# Side Chains at an Interface: A Minibinder and the ATP Synthase Epsilon Chain

The target is the ATP synthase epsilon chain from Candidatus Saccharibacteria bacterium.

Target sequence: MKFQIITLSGVKFSEEVYEIQLPTPDGQIGIFPHHMPLVSLAVPGLIAVRKNEKDSVEQMEYFATDGGVIEILDNTVRILADEAVHAEDIHEESSKKALIAAQEAYKNAKDKVSLDKAQAMIDRQAVRLNVAKYKRRRNR

Starting binder sequence: DQKKIIKEVIKDTLPFIKKLLKNGKIFIFKKDDDDDDDDDDYYYFFKKYHKVLKKILKQLEKEAEKVDNEDQLQLILALIELIKDLLKQ

Backbone model:
Amino acid sequence: MKFQIITLSGVKFSEEVYEIQLPTPDGQIGIFPHHMPLVSLAVPGLIAVRKNEKDSVEQMEYFATDGGVIEILDNTVRILADEAVHAEDIHEESSKKALIAAQEAYKNAKDKVSLDKAQAMIDRQAVRLNVAKYKRRRNR
Amino acid sequence: DQKKIIKEVIKDTLPFIKKLLKNGKIFIFKKDDDDDDDDDDYYYFFKKYHKVLKKILKQLEKEAEKVDNEDQLQLILALIELIKDLLKQ
Repeated sequence: MKFQIITLSGVKFSEEVYEIQLPTPDGQIGIFPHHMPLVSLAVPGLIAVRKNEKDSVEQMEYFATDGGVIEILDNTVRILADEAVHAEDIHEESSKKALIAAQEAYKNAKDKVSLDKAQAMIDRQAVRLNVAKYKRRRNR
Repeated sequence: DQKKIIKEVIKDTLPFIKKLLKNGKIFIFKKDDDDDDDDDDYYYFFKKYHKVLKKILKQLEKEAEKVDNEDQLQLILALIELIKDLLKQ
């Protein structure tokens, strides 16, 4: 099964895999080869990838995503994401600072556009901090 | 500057598709049936936006010919394929 993570800043993943877990409005979904065709929203959350059937949780790859669009068709899964970052590339201290700044921007927002932008940044950094925990498990 | 216009087309297309999906729910692609027509809320929903999707598709195809950035090209091509798949429903 082919899996691709495609963002404005580039292709973040494009490989053959066994299992994919993606965040949807209805919950985290698990995808295995020959999944039924669908198109859905992705919400901010964790992407998990198992390349080989026998890989352990410590061998899986993890990404934080801001959400986007999921397409499953012809044994190919694509997520067209606003942004996605591999767990190993997350800088926890930068994410903590960005979360605090976004929370302050939310409190000070004067219109719907500013409020929505601040909320999106809160979601992004909260997801990144949660996903960063997976690199520590791997580094043990 | 064409590079600025290309970035705006890309930045507008994905939010538009996300907006359609928020209003329309999860869509399962139909493969083949001689269906009983119009019994199918998913098909009717995308049919309503068919003209808009065709216009976006034409614009993306034009921008794909002009773009010289590999990352933007890959995203444009993926958006083109998604829209083509939605239009086949």

The structures here are computed models, and each label of stronger or weaker binding comes from predicted interface scores, not from measured affinities.

## 1. K18->E

The first variant makes one edit to the starting design, which serves as the first current lead: K18->E, on the binder's first helix. It is expected to be a weaker binder. In the lead, K18 lies against the target's L41 and G68 and forms a salt bridge with the target's D82. E18 keeps the contacts with L41 and G68, but its negative charge now sits near the negative charge of D82. The likely reason for the drop is that an attraction has been exchanged for a repulsion. The starting design stays the current lead.

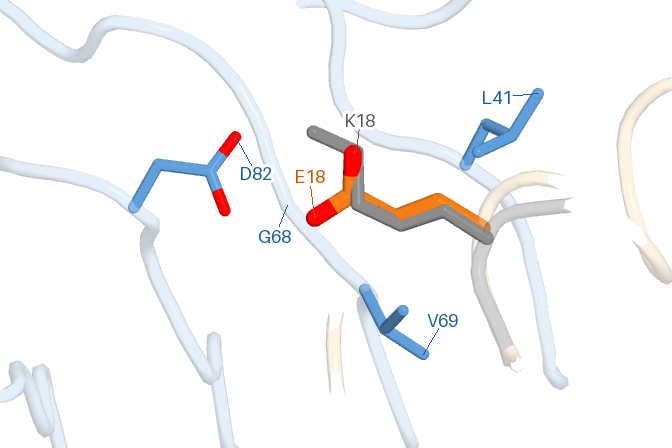
K18->E, with the old side chain in gray, the new one in orange and the target's L41, G68, V69 and D82 in blue. Throughout, dashed lines are the polar contacts of just the one model drawn; the description keeps to bonds found in a majority of the models.

## 2. A78->L

This variant edits the binder's third helix, replacing a small alanine with a larger leucine: A78->L. The edit is predicted to be strongly deleterious. In the lead, the binder's A78 rests against the target's L80. The model of the variant is too uncertain to show where L78 goes, so its contacts cannot be compared. One possibility is that the extra bulk is hard to accommodate among the side chains now around it. The current lead does not change.

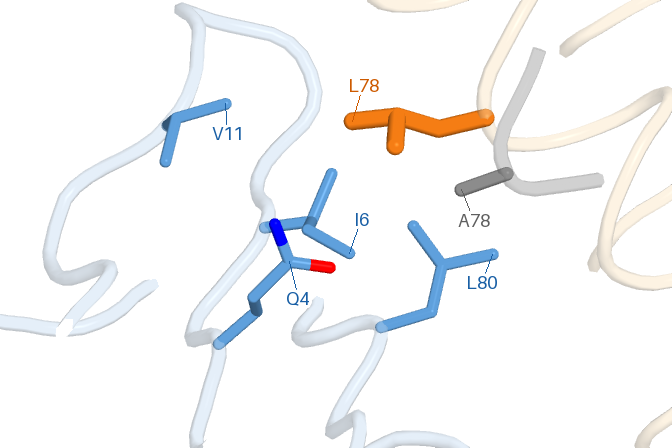
A78->L on the binder, with the target's Q4, I6, V11 and L80.

## 3. K22->L, F27->Q, F29->I and E81->G

Four edits arrive together: K22->L and F27->Q on the first helix, F29->I in the loop after it, and E81->G on the third helix. The variant is expected to be a weaker binder than the current lead. L22 makes a fuller contact with the target's L41 than K22 did. Q27 gains a hydrogen bond between its backbone and that of the target's V39, where F27 had only grazed L38. I29 moves from the target's P37 to V39, and G81 loses the light contacts that E81 had with E71 and R78. Two of these changes look favorable on paper, so the contacts do not explain the result, and nothing here separates the four edits. The lead remains the starting design.

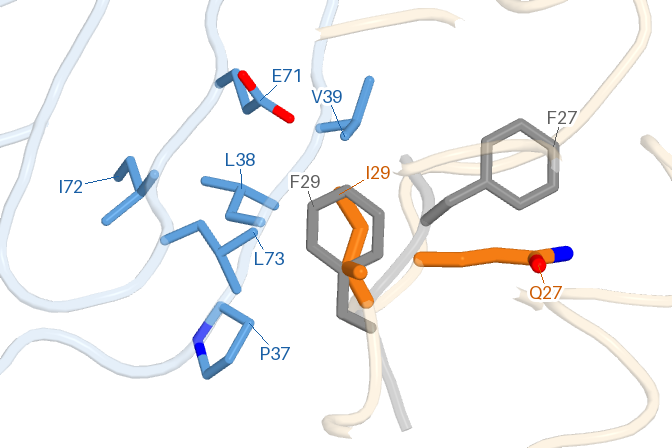
F29->I and F27->Q, with the target's P37, L38, V39, E71, I72 and L73.

## 4. L14->F

Here the edit is L14->F, exchanging one hydrophobic side chain on the first helix for a larger, aromatic one. It is predicted to be deleterious. L14 sits against the target's V69 and L80; F14 keeps both and adds A81. The contact list grows while the prediction falls, so contacts alone do not account for the outcome. The larger ring may fit poorly with the neighbors it has in this version of the binder. The edit is not carried forward.

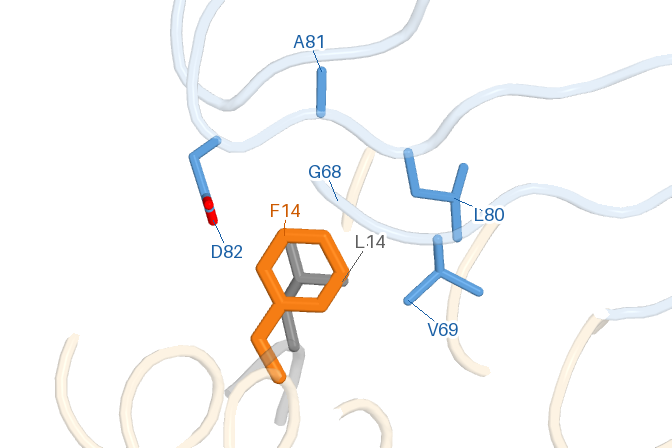
L14->F, with the target's G68, V69, L80, A81 and D82.

## 5. I26->V, F27->I, L75->I and E81->Y

This variant combines I26->V and F27->I on the first helix with L75->I and E81->Y on the third. It is expected to be a much weaker binder. Of the four original residues, L75 has the most substantial contact, lying against the target's I6 and L8. I26 lightly touches V39, F27 touches L38, and E81 touches E71 and R78. The variant's model is too uncertain to place any of the new side chains, so the cause stays open and no single edit can be blamed. The current lead stands.

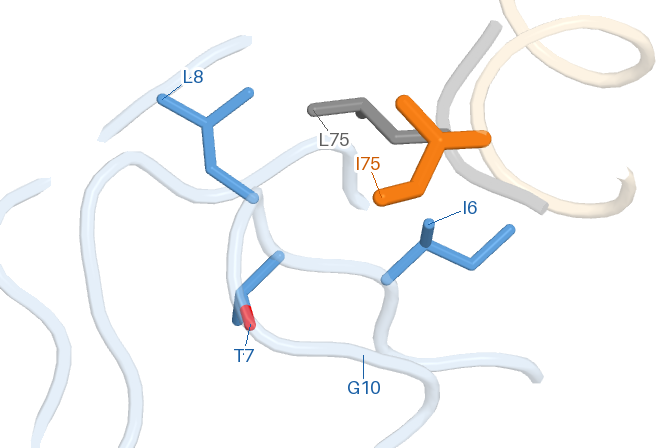
L75->I, with the target's I6, T7, L8 and G10.

## 6. I26->V

Now I26->V is tried alone, shortening a hydrophobic side chain near the end of the first helix. The edit is predicted to be neutral. I26 only grazes the target's V39, while V26 settles against the neighboring L38. Both residues are hydrophobic, and so are both target partners, which probably explains why little changes. The result also suggests that I26->V by itself was not what weakened the previous variant. With no gain to keep, the lead retains I26.

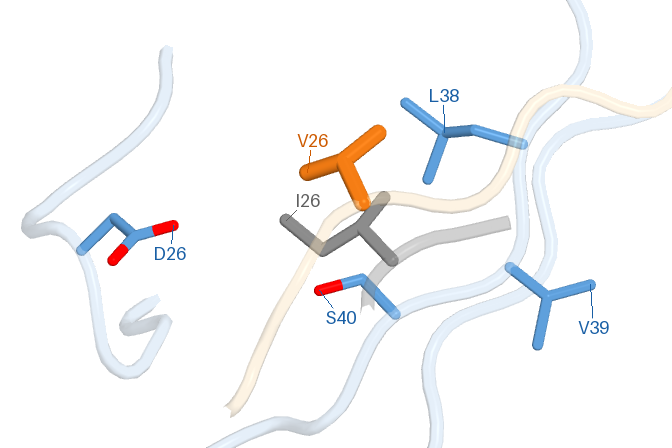
I26->V, with the target's D26, L38, V39 and S40.

## 7. L21->Y

The next edit, L21->Y, places a larger side chain with a polar hydroxyl on the first helix. The variant is expected to be a weaker binder. In the lead, L21 is one of the best-connected residues, touching the target's V39, S40, L41 and V69. The position of Y21 cannot be read reliably from the model. A plausible reason for the loss is that this largely hydrophobic spot suits leucine's size better than a bulky, partly polar ring. L21 stays in the current lead.

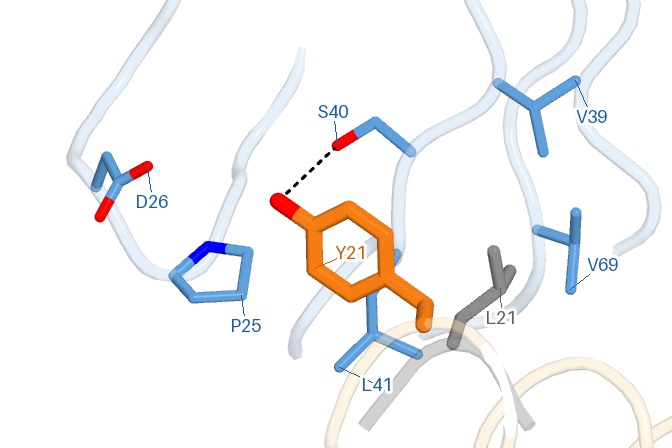
L21->Y, with the target's P25, D26, V39, S40, L41 and V69.

## 8. P15->K

This variant replaces a proline within the first helix: P15->K. It is expected to be a stronger binder, and it becomes the current lead. Neither P15 nor K15 has a steady contact with the target, so any benefit must be indirect. Elsewhere, the binder's K11 gains a contact with the target's L8 and L75 gains one with L80, while L14 loses V69. Proline cannot make the usual backbone hydrogen bond inside a helix, so lysine may simply support the helix better. From here on, every variant is built on a lead that carries K15.

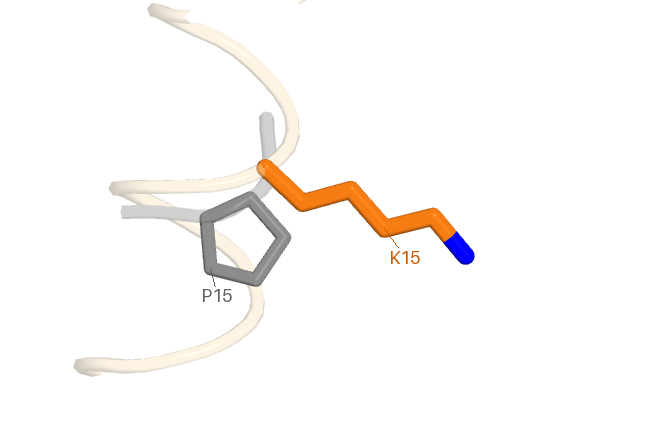
P15->K on the binder, where no target residue is close enough to be drawn.

## 9. A78->L

With K15 in place, A78->L is tried again. It is once more predicted to be strongly deleterious. This time the new side chain can be placed: L78 touches the target's I6 and R78, whereas A78 touched the target's L80. Leucine therefore gains partners but gives up the hydrophobic one that alanine had, which may be part of the cost. The current lead keeps A78.

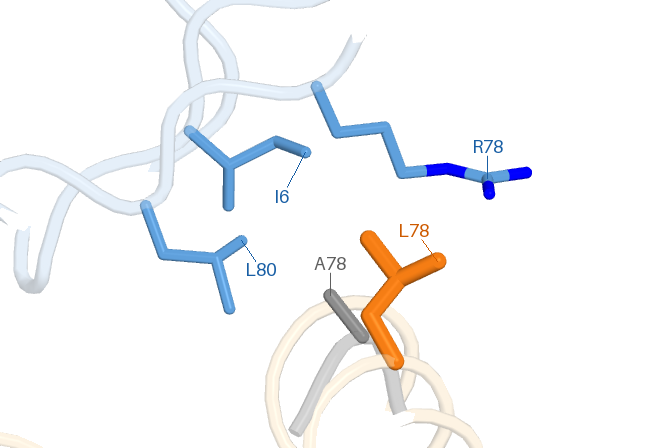
A78->L in the binder carrying K15, with the target's I6, R78 and L80.

## 10. K11->S, F27->Y, I28->M and L82->I

Three edits fall on the first helix, K11->S, F27->Y and I28->M, and one on the third, L82->I. Together they are expected to give a much weaker binder. S11 only grazes the target's L8, which K11 had contacted more fully. Y27 gains a backbone-to-backbone hydrogen bond with V39, and M28 reaches M36. I82 keeps E71 and L80 but loses V39. Away from the edits, L14 regains V69, D71 loses S9, D85 loses L73, and E81 comes close to the like-charged E71. The lost hydrophobic contact at position 82 may contribute, but the four edits are not separated. The lead is unchanged.

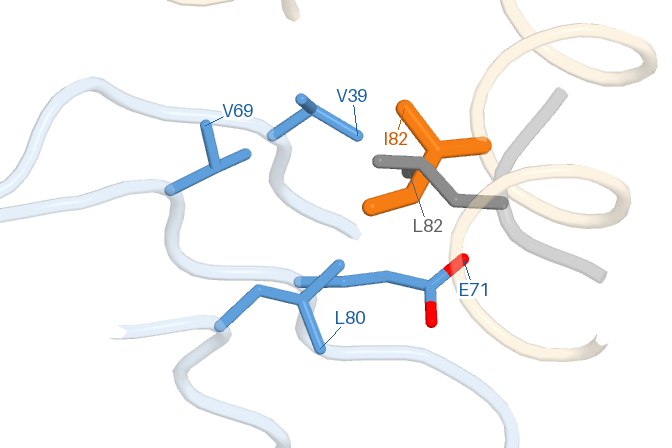
L82->I, with the target's V39, V69, E71 and L80.

## 11. E81->S

The edit E81->S replaces a charged side chain on the third helix with a small polar one. It is predicted to be neutral. In the current lead, E81 forms a salt bridge with the target's R78; S81 makes a hydrogen bond to the same residue instead. One polar interaction takes the place of another, which may be why the prediction hardly moves. E81 remains in the lead.

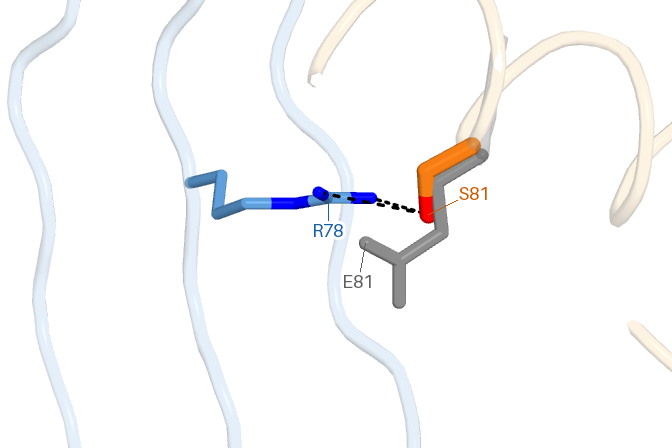
E81->S on the binder, with the target's R78.

## 12. E81->Q

The same position is tested with E81->Q, which removes the charge but keeps a side chain of similar size. This variant is expected to bind about as well as the current lead. Q81 has no steady contact with the target, so the salt bridge from E81 to R78 is lost without replacement. Taken with the serine result, this suggests that the salt bridge adds little to the predicted binding. The lead still carries E81.

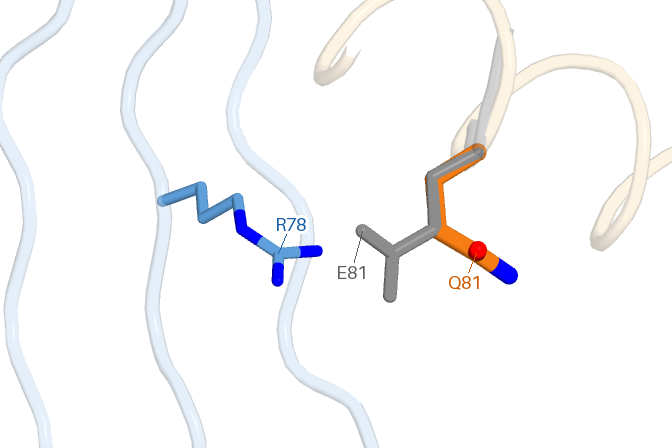
E81->Q on the binder, with the target's R78.

## 13. L21->I, F27->E, I28->K and A78->G

This group places L21->I, F27->E and I28->K on the first helix and A78->G on the third. The variant is predicted to be a much weaker binder. I21 keeps all four of L21's contacts: V39, S40, L41 and V69. E27 and K28 no longer touch the target, although F27 and I28 had made light contacts with P37 and L38. G78 only grazes the target's R78 and L80, and K22 gains L41. Putting charges beside hydrophobic P37 and L38 could be costly, but the edits came together and none can be singled out. The current lead is kept.

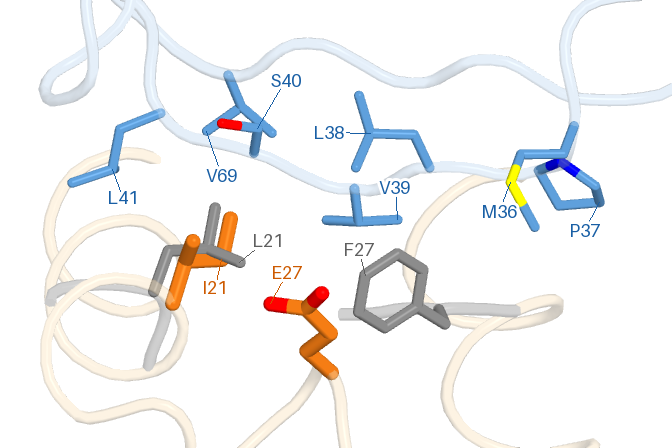
L21->I and F27->E, with the target's M36, P37, L38, V39, S40, L41 and V69.

## 14. L21->M

Position 21 returns alone with L21->M, a swap between two hydrophobic side chains. It is predicted to be deleterious. M21 still touches the target's V39 and L41 but no longer reaches S40 or V69. The loss of V69, a hydrophobic partner, is a reasonable explanation. Leucine stays at position 21 in the current lead.

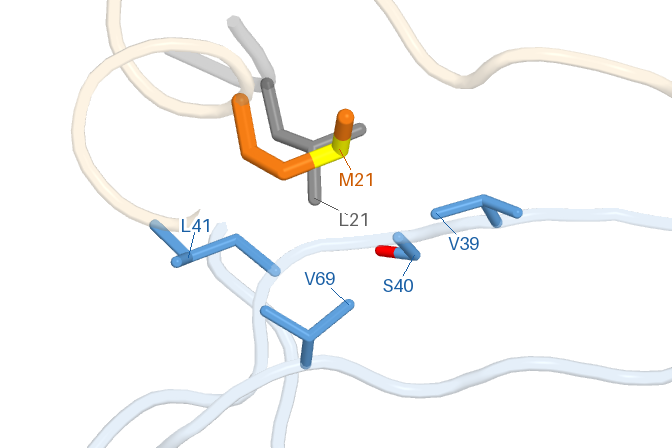
L21->M, with the target's V39, S40, L41 and V69.

## 15. V9->L, L14->F, A78->L and D85->M

Four edits are made at once: V9->L and L14->F on the first helix, A78->L and D85->M on the third. The combination is expected to be a stronger binder, and it becomes the current lead with all four edits, alongside K15.

F14 now spans the target's L8, G68, V69, L80, A81 and D82, where L14 touched only L80. L78 holds on to the target's L80 and adds R78. M85 touches V39, E71 and L73, replacing an aspartate that sat near the like-charged E71. L9, like V9, has no steady contact. There are losses too: I10 leaves L8, F29 leaves P37 and D71 leaves S9. E81 gains contacts with E71 and L73, though it also brings a like charge close to E71.

L14->F and A78->L were each predicted to be harmful alone, so their value seems to depend on their surroundings. The larger hydrophobic surface may help, but the gain belongs to the group.

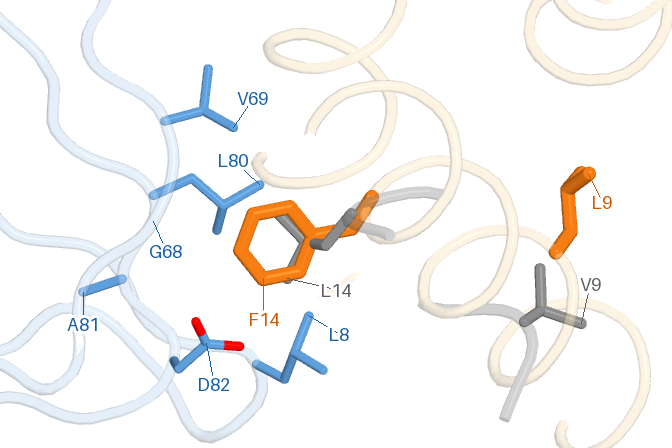
L14->F and V9->L, with the target's L8, G68, V69, L80, A81 and D82.

## 16. K18->T

K18->T revisits the first helix, replacing a long, positively charged side chain with a short, neutral one. The variant is expected to be a weaker binder. K18 touches the target's L41 and G68 and forms a salt bridge with D82; T18 keeps only L41. K22 gains a contact with L41, but that does not restore the lost charge pairing. As with glutamate at this position, the likely problem is the absence of a positive charge near D82. The lead keeps K18.

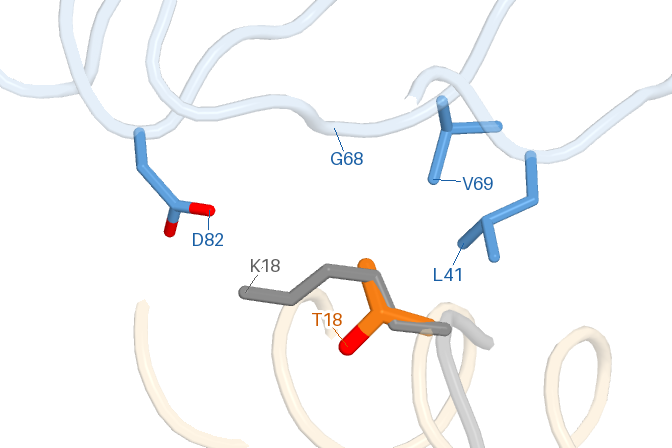
K18->T, with the target's L41, G68, V69 and D82.

## 17. I10->L, I17->V, H50->K and E61->Q

This variant joins I10->L and I17->V on the first helix with H50->K and E61->Q on the second. It is predicted to be deleterious overall. L10 grazes the target's L8 just as I10 did, and V17 stays against V69. Neither position on the second helix has a steady target contact before or after the edit. D71 gains G10 and V11, and Q74 gains V11, yet the prediction still falls. The contacts leave this unexplained, and the four edits are not separated. They are not carried forward.

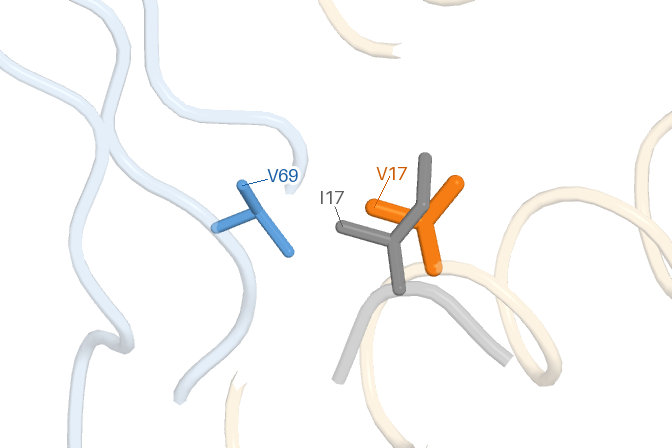
I17->V, with the target's V69.

## The final design

The best design is the one that carries P15->K, V9->L, L14->F, A78->L and D85->M. It is expected to be a much stronger binder than the starting design.

Final binder sequence: DQKKIIKELIKDTFKFIKKLLKNGKIFIFKKDDDDDDDDDDYYYFFKKYHKVLKKILKQLEKEAEKVDNEDQLQLILLLIELIKMLLKQ

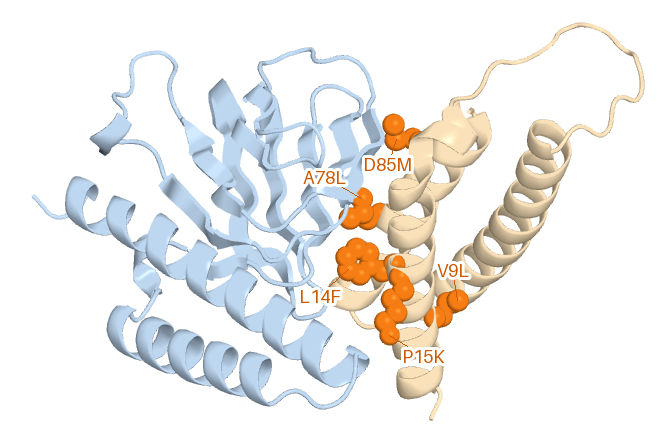
The whole final complex, with the target in pale blue, the binder in pale orange, and the side chains that differ from the start shown as orange spheres.

## What this target wants from a binder

The predictions favor two binder helices that lay hydrophobic side chains across the target's V39, L41, V69 and L80, with a positive charge placed to meet D82.

On the first helix, position 21 calls for leucine: tyrosine and methionine were each predicted to be weaker, and isoleucine appeared only in a losing group. Position 18 calls for lysine, since both glutamate and threonine lowered the prediction. Isoleucine at position 17 rests on V69; valine there was tried only within a losing group. Position 15 does better with lysine than with proline, although it does not touch the target.

On the third helix, L75 and L82 supply hydrophobic contacts. Isoleucine at either position was tested only alongside other edits, so the preference for leucine is tentative. Position 81 is forgiving: serine and glutamine were both neutral. Methionine at position 85 is promising because it adds hydrophobic contact and removes a negative charge near E71, but it was never tested alone.

Positions 14 and 78 teach the subtler lesson. A larger hydrophobic side chain was predicted to hurt at each when introduced alone, yet both belong to the best combination. Such positions are better judged together with their neighbors.

What to avoid most clearly is a negative charge facing D82. Trading away the leucine at position 21 is also unfavorable. Charged side chains near P37 and L38 are a more tentative warning, because they were seen only in a mixed group. Finally, a longer contact list is no guarantee: several variants gained contacts and were still predicted to bind less well.